Substitutions in an antibody Fv directed at 2'-deoxynucleoside 5'-phosphate N-hydrolase 1

A surface that mixes charged, polar and oily groups poses a problem of exchange: a binder must compensate for the water it strips from polar atoms while fitting closely over the nonpolar ones. The site on 2'-deoxynucleoside 5'-phosphate N-hydrolase 1 was such a surface, assembled from helices, strands and a serine-rich loop. The binder was an antibody Fv. Every structure and binding effect described here was predicted by computation, and none was measured.

Target sequence: MNIYFCGSIRGGRQDVNIYQRIVKKLQQYGTVLTEHVSSGSLSEKGEDAALDGDKAIHDRDVEWLMMADVIVAEVTQPSLGVGYELGRAVALNKRVFCLFRPSSGKVLSAMIRGASTNSLFQVRDYTEDEVESILEKYFNTIGKN

Starting Fv: VH: QVQLQESGPGLVKPSETLSLTCTVSGFSVSDADWHWVRQAPGKGLEWLGVIYVNGLAIYNTPFTSRLTISVDTSKNQFSLKLSSVTAADTAVYYCARDRVTELTHWGQGTLVTVSS VL: EIVLTQSPDFQSVTPKEKVTITCRASQSISKFLHWYQQKPDQSPKLLIKHATTLESGIPSRFSGSGSGTDFTLTINSLEAEDAATYYCQQGFGFPWTFGQGTKLEIK

Backbone model:
Amino acid sequence: MNIYFCGSIRGGRQDVNIYQRIVKKLQQYGTVLTEHVSSGSLSEKGEDAALDGDKAIHDRDVEWLMMADVIVAEVTQPSLGVGYELGRAVALNKRVFCLFRPSSGKVLSAMIRGASTNSLFQVRDYTEDEVESILEKYFNTIGKN
Amino acid sequence: QVQLQESGPGLVKPSETLSLTCTVSGFSVSDADWHWVRQAPGKGLEWLGVIYVNGLAIYNTPFTSRLTISVDTSKNQFSLKLSSVTAADTAVYYCARDRVTELTHWGQGTLVTVSS
Amino acid sequence: EIVLTQSPDFQSVTPKEKVTITCRASQSISKFLHWYQQKPDQSPKLLIKHATTLESGIPSRFSGSGSGTDFTLTINSLEAEDAATYYCQQGFGFPWTFGQGTKLEIK
């Protein structure tokens, strides 16, 4: 199973810590593909170098998105990149599991929360201590087919 | 222009921690993702892990409990710590930079021997 | 884990011959397959990226082909300096993995 993980490249230390726990857990269920946080390293150089690097990162991530069996997204920190990838995932009829932390005090975009169904696109509010058990339950559920 | 140089002790005792530093020159450590790869004598290449610019680290499965990769932006360096080493950890250790998914720049490698 | 299996493990070759090395992935990795050359006591050197793209500064006698699970590195007219061990590497999924290597020697 190919699992595409996406999260904000602009997240703080709390976000990075939870991303690391999520990725570690996902590796128990399949091959993890993750959007490179290095997008900043390619785009923060000169304008011409950034354009060539941005295309390479975009095309790789779209290819990974197309090959994914399931997308897992941590959506607490707002991200245009994550939003773009989720929009494409919906158009491709991909299975999507979004994780949101209400304890952040942030409000999840209506474009993401309103896309939630009981089927392919799910949004789950969570606390940090629940994340591994929530993922386990989710993957056990989709394993039933 | 972009250069990577591994440094650290060449000899480590069993059960101790192997600690290596990669010094990056001609390029900011904050602008790329950085990898460690090793090669036991006479053997193939083994990917150990990566650290992303935001501090997210992903490790090869056998190393998840023993390996830590970190970045020191003030010194333009990234590092590896591998705890509880045995003779099986004897290898040439390479630091490397990726660009998309390919490892474009490699250090010259440093041999670390685990022996009493 | 994505296993990359190279063939052959070893090949003794005559200069100016065409050499073909294969790499087979245990699942599709699209084009995210890269080739490296390693000479004795040296670091690996990137030859081919994304299955088919020649890295800057690499001689045109090297080429790569394939997508999905089956990939090929070709040396169109072998030179003596091409004696080395060749590795394929996938960057599609974690953990990243290398093939076991193919050693080329000159007859």

Heavy- and light-chain residues carry the prefixes H: and L:, and unprefixed residues belong to the target. Numbering is sequential along each chain and follows no antibody scheme. Each mutant was made from the current lead, initially the starting Fv, and compared with it.

The substitution H:T101S removed a methyl group from a CDR-H3 threonine that rested against Trp64 on a target helix. The variant showed essentially unchanged predicted binding and was not retained. Serine kept no steady contact with the target, which suggested that the threonine's contact with the indole ring contributed little.

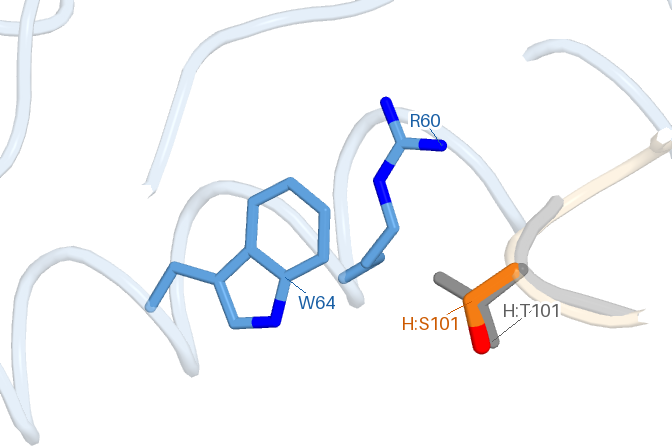
H:T101S beside Arg60 and Trp64, with the old side chain in gray, the new in orange and target residues in blue. Dashes in these pictures mark polar contacts in a single prediction; the text follows the consensus of the predictions, so the two can differ.

In CDR-L1, L:Q27I replaced a glutamine that hydrogen-bonded to the strand residues Asn2 and Thr31. According to the model, it probably did not alter affinity, and the lead stood. Isoleucine only grazed those residues, but Thr34 gained hydrogen bonds with L:Trp96 and the backbones of L:Gly91 and L:Phe92, possibly offsetting the loss.

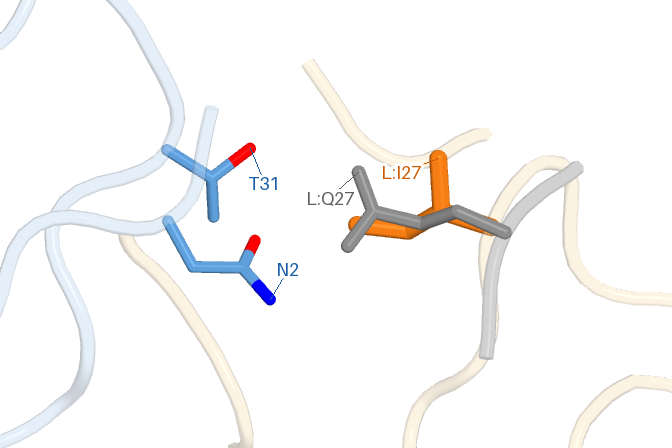
L:Q27I with target residues Asn2 and Thr31.

H:D31N neutralized a CDR-H1 aspartate that brushed Ser41 in the target loop. With this change introduced, binding was expected to stay about the same, and aspartate was kept. Asparagine made only glancing contact with Ser38, Gly40 and Ser41, so charge seemed unimportant at this edge of the interface.

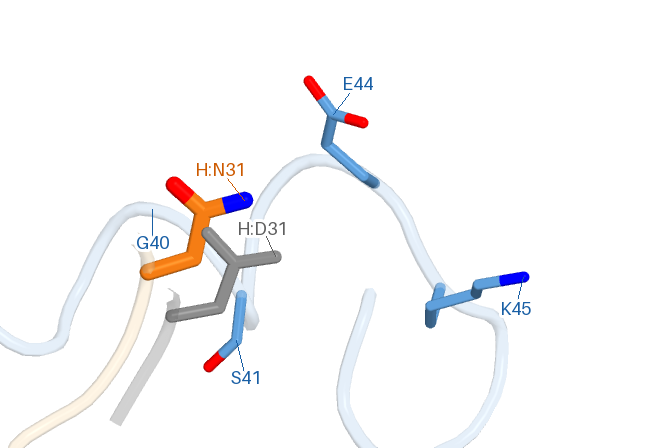
H:D31N near Gly40, Ser41, Glu44 and Lys45.

L:W96S exchanged a CDR-L3 tryptophan, which had no persistent target contact in the lead, for a much smaller serine. The modelled interaction was undisturbed, and the mutant was set aside. Serine likewise found no partner, although the L:Phe92 backbone gained a hydrogen bond to Trp64. The large ring was apparently dispensable for recognition.

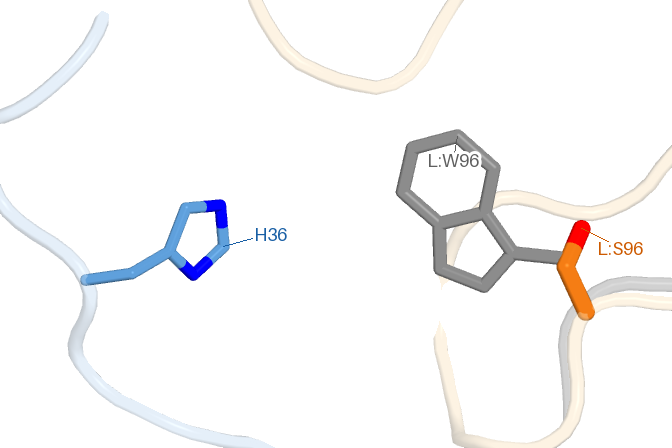
L:W96S shown with His36 of the target.

H:F27E put a carboxylate in place of a CDR-H1 phenylalanine that had no lasting contact with the target. Given this substitution, the variant was expected to equal the current lead, which stayed in place. Glutamate skimmed Ser41, and H:Val53 gained contact with Ser38. The new charge formed no salt bridge and probably remained solvated.

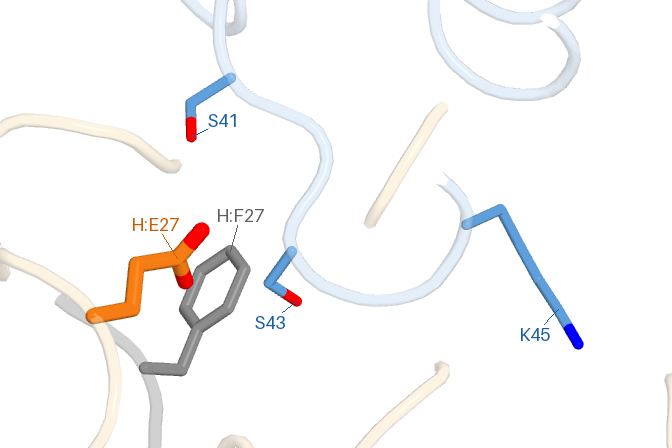
H:F27E near Ser41, Ser43 and Lys45.

In CDR-H2, H:L56R replaced a leucine that lay against the helical residues Tyr19 and Gln20. In predicted binding, the advantage went to the current lead, and leucine stayed. Arginine preserved both contacts and added a hydrogen bond to Thr34. Elsewhere, Trp64 lost its packing with H:Thr101 and L:Phe32, though it gained a hydrogen bond to the L:Phe92 backbone. The cost of desolvating a guanidinium group, or the looser fit around Trp64, may have outweighed the added bonds.

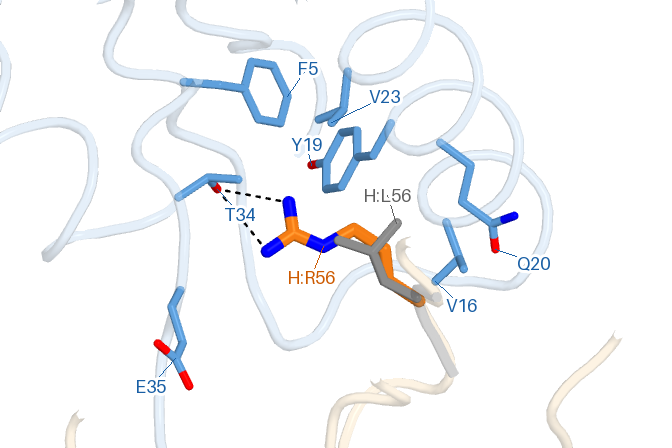
H:L56R among target residues including Tyr19, Gln20, Val23 and Thr34.

H:A32N enlarged a CDR-H1 alanine that just reached Ser41. This variant showed about the same computed binding and was not carried forward. Asparagine held no steady target contact, and L:Ser30 lost its packing against Glu63. The alanine's marginal contact had presumably been worth little.

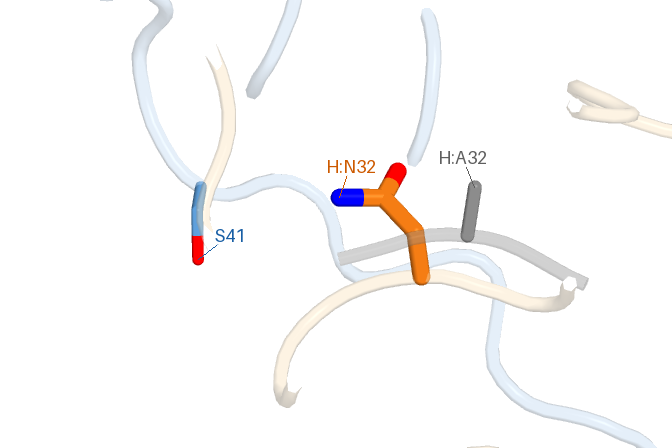
H:A32N beside Ser41 of the target.

L:Q27Y placed an aromatic ring where glutamine hydrogen-bonded to Asn2 and Thr31. The model indicated that affinity was probably unaltered, so glutamine remained. Tyrosine both lay against Asn2 and hydrogen-bonded to it, while the backbones of L:Gly91 and L:Phe92 again bonded to Thr34. Since amide, aliphatic and aromatic side chains fared alike, the position appeared permissive.

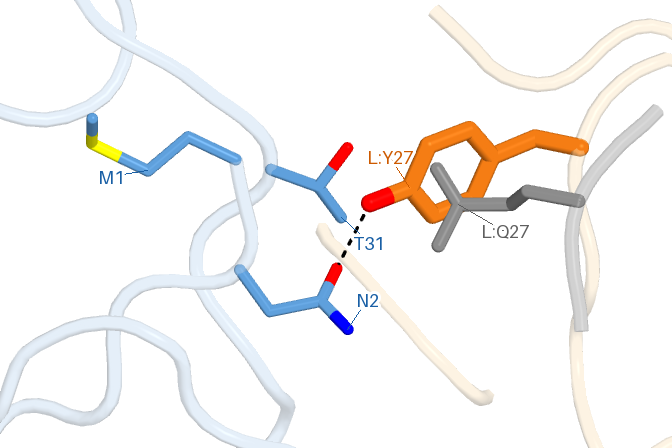
L:Q27Y with Met1, Asn2 and Thr31.

H:Y52F removed the hydroxyl from a CDR-H2 tyrosine that sat against Thr34 and His36 and hydrogen-bonded to the latter. With phenylalanine introduced, binding was predicted to improve, and this mutant became the current lead. The ring kept both packing contacts without the hydrogen bond. H:Phe27 now met Gly40 and the L:Phe92 backbone bonded to Trp64, while H:Asn54 left Val16. A hydroxyl at an interface must repay the loss of its bonds to water, and this one may not have done so.

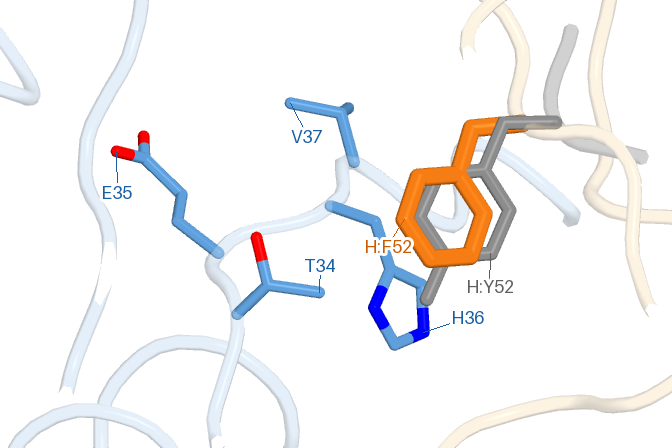
H:Y52F alongside Thr34, Glu35, His36 and Val37.

On that background, H:D31G deleted an aspartate side chain that lightly touched Ser38, Ser39 and Gly40. The change left the computed interaction undisturbed and was not adopted. Glycine brushed Ser38, Gly40 and Ser41, while nearby H:Asp33 traded its contacts with His36 for one with Val37. As with asparagine, the result implied that the aspartate side chain was not needed.

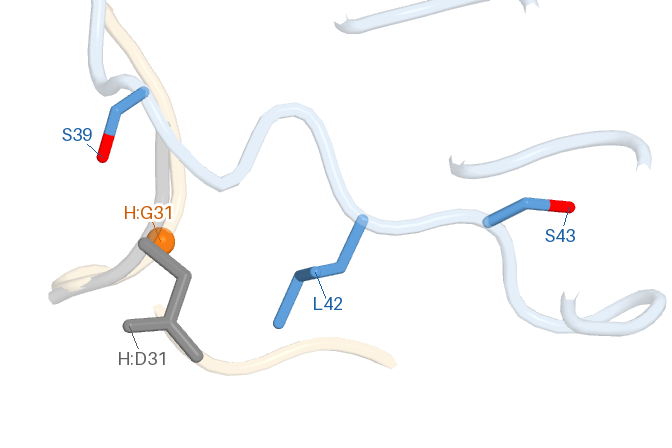
H:D31G near Ser39, Leu42 and Ser43.

At the base of CDR-H3, H:R97H replaced an arginine that formed a salt bridge with Glu44. The variant was expected to match the current lead, and arginine was retained. Histidine gave up the ion pair and settled against Leu42. Either that contact compensated, or the salt bridge was worth little, as is common where water competes for both charges.

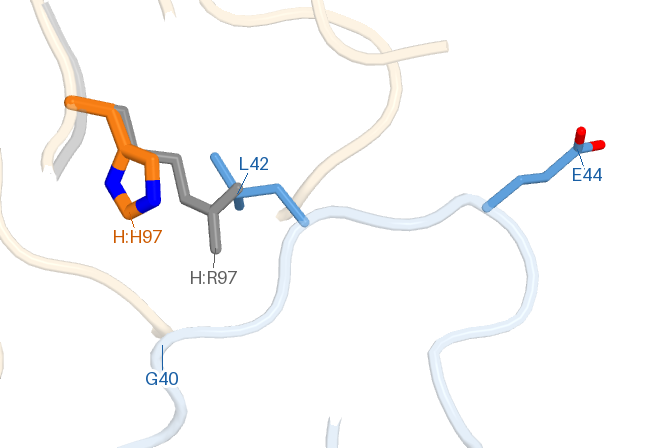
H:R97H with Gly40, Leu42 and Glu44.

L:S30V altered a CDR-L1 serine that hydrogen-bonded to Glu63 and lay against both Glu63 and Met67. The predicted comparison with the current lead was a tie, so serine stayed. Valine kept both packing partners without the hydrogen bond, and its added nonpolar surface may have made up the difference. Across the interface, H:Asp31 engaged Ser41 while H:Phe27 withdrew from Gly40 and Glu44.

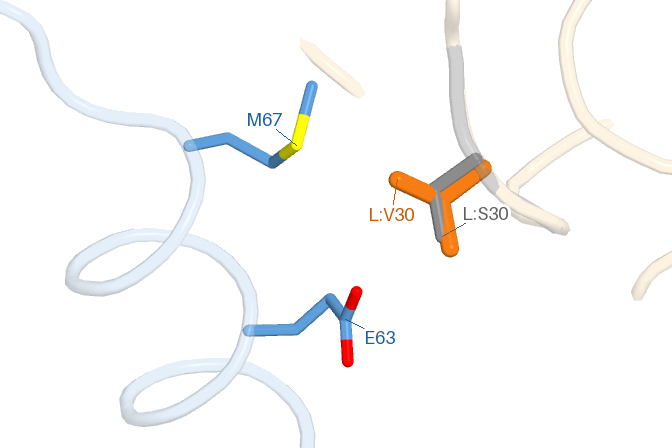
L:S30V beside Glu63 and Met67.

H:N54Q lengthened by one methylene a CDR-H2 asparagine in contact with Ile9. The variant showed no clear change in modelled binding and was not kept. Glutamine reached Val16 as well as Ile9, and H:Val53 met Val37, but H:Phe27 again lost Gly40 and Glu44. Contact seemed to have been redistributed without net benefit.

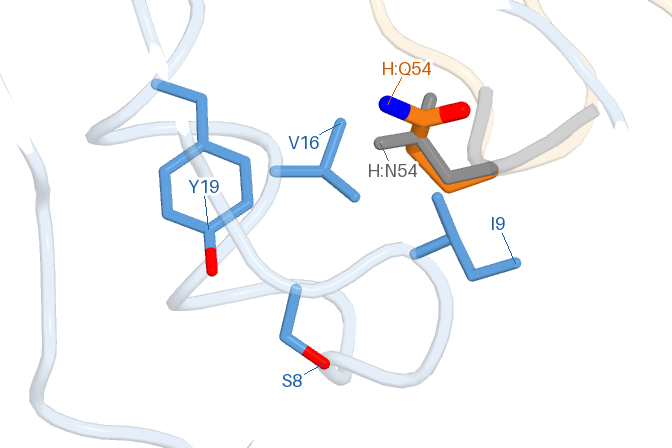
H:N54Q among Ser8, Ile9, Val16 and Tyr19.

In CDR-H3, H:V100L extended a valine that leaned on Arg60 and hydrogen-bonded to it through the binder's backbone. By the model's estimate, the substitution probably raised affinity, and it joined H:Y52F in the current lead. Leucine touched Leu42 and Ala56 as well as Arg60, although the backbone bond was absent. His36 also changed partners, from H:Asp33 to H:Asn54. The longer side chain plausibly filled space between the target's loop and helix that valine could not reach.

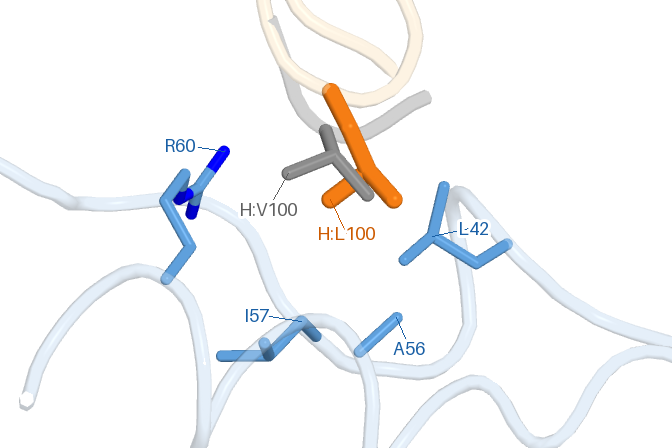
H:V100L with Leu42, Ala56, Ile57 and Arg60.

H:R99T shortened and neutralized the neighbouring arginine, which rested on Leu42. With threonine in place, binding was predicted to remain about the same, and the lead was unchanged. Threonine still contacted Leu42, while H:Asn54 lost its hold on His36. The Leu42 contact apparently required neither length nor positive charge.

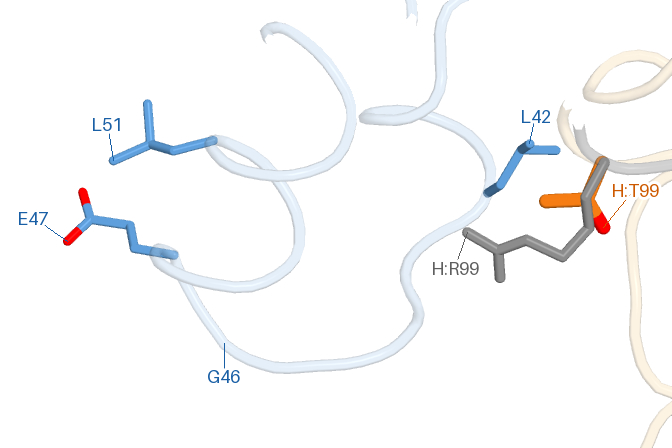
H:R99T near Leu42, Gly46, Glu47 and Leu51.

H:D98L exchanged a CDR-H3 aspartate with no stable target contact for a nonpolar residue of similar shape. The substitution reinforced the predicted interaction and was carried forward. Leucine itself only grazed Val37 and Ser38, but Ser38 gained hydrogen bonds with H:Asp33 and the H:Arg99 backbone, and H:Phe52 reached Val37. The packing of H:Asn54 against His36 and the bond from L:Phe92 to Trp64 were lost. Leucine's own contacts hardly explained the result; removing a charge may have let the target loop settle against the neighbouring residues.

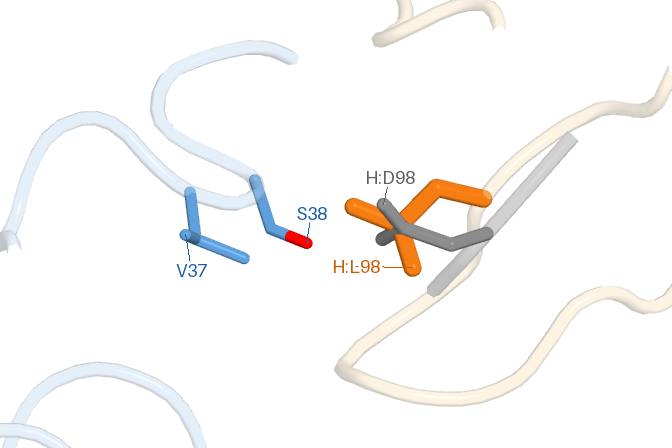
H:D98L beside Val37 and Ser38.

The best design overall combined H:Y52F, H:V100L and H:D98L. Its predicted binding was far better than that of the starting Fv, and its interface was modelled with confidence.

Final Fv: VH: QVQLQESGPGLVKPSETLSLTCTVSGFSVSDADWHWVRQAPGKGLEWLGVIFVNGLAIYNTPFTSRLTISVDTSKNQFSLKLSSVTAADTAVYYCARLRLTELTHWGQGTLVTVSS VL: EIVLTQSPDFQSVTPKEKVTITCRASQSISKFLHWYQQKPDQSPKLLIKHATTLESGIPSRFSGSGSGTDFTLTINSLEAEDAATYYCQQGFGFPWTFGQGTKLEIK

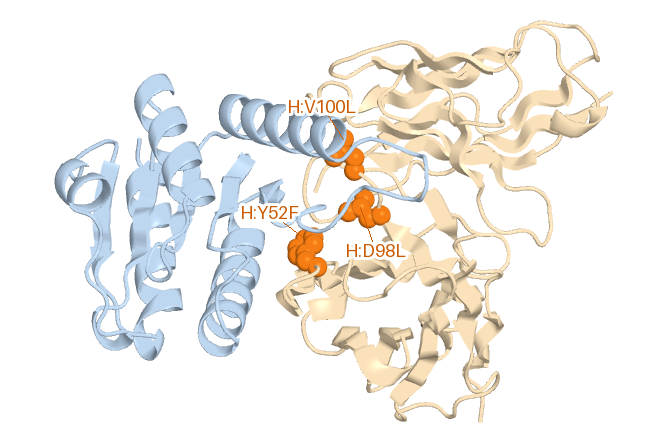
The whole final complex, with the target in pale blue, the binder in pale orange and the side chains changed by H:Y52F, H:D98L and H:V100L as orange spheres.

For this target, the predictions favored an interface built on nonpolar side chains. In CDR-H2, H:Phe52 covered Thr34, His36 and Val37 and did better without a hydroxyl, while H:Leu56 and H:Ile58 lay along the helix bearing Tyr19 and Val23. In CDR-H3, leucine was preferred to valine at H:100, where it finally met Ala56, Ile57 and Arg60, and to aspartate at H:98. The light chain placed L:Phe32 and L:Phe92 around Trp64, and L:Phe94 against Val32 with a bond between their backbones, although these three positions were never varied.

Polar side-chain contacts were more negotiable: those of L:Gln27, L:Ser30 and H:Arg97 could each be surrendered with little predicted effect. What the predictions advised against was arginine at H:56, a carboxylate at H:98, and judging a side chain by its hydrogen bonds alone. They favored a plain aromatic ring at H:52 and leucine at H:56, H:98 and H:100.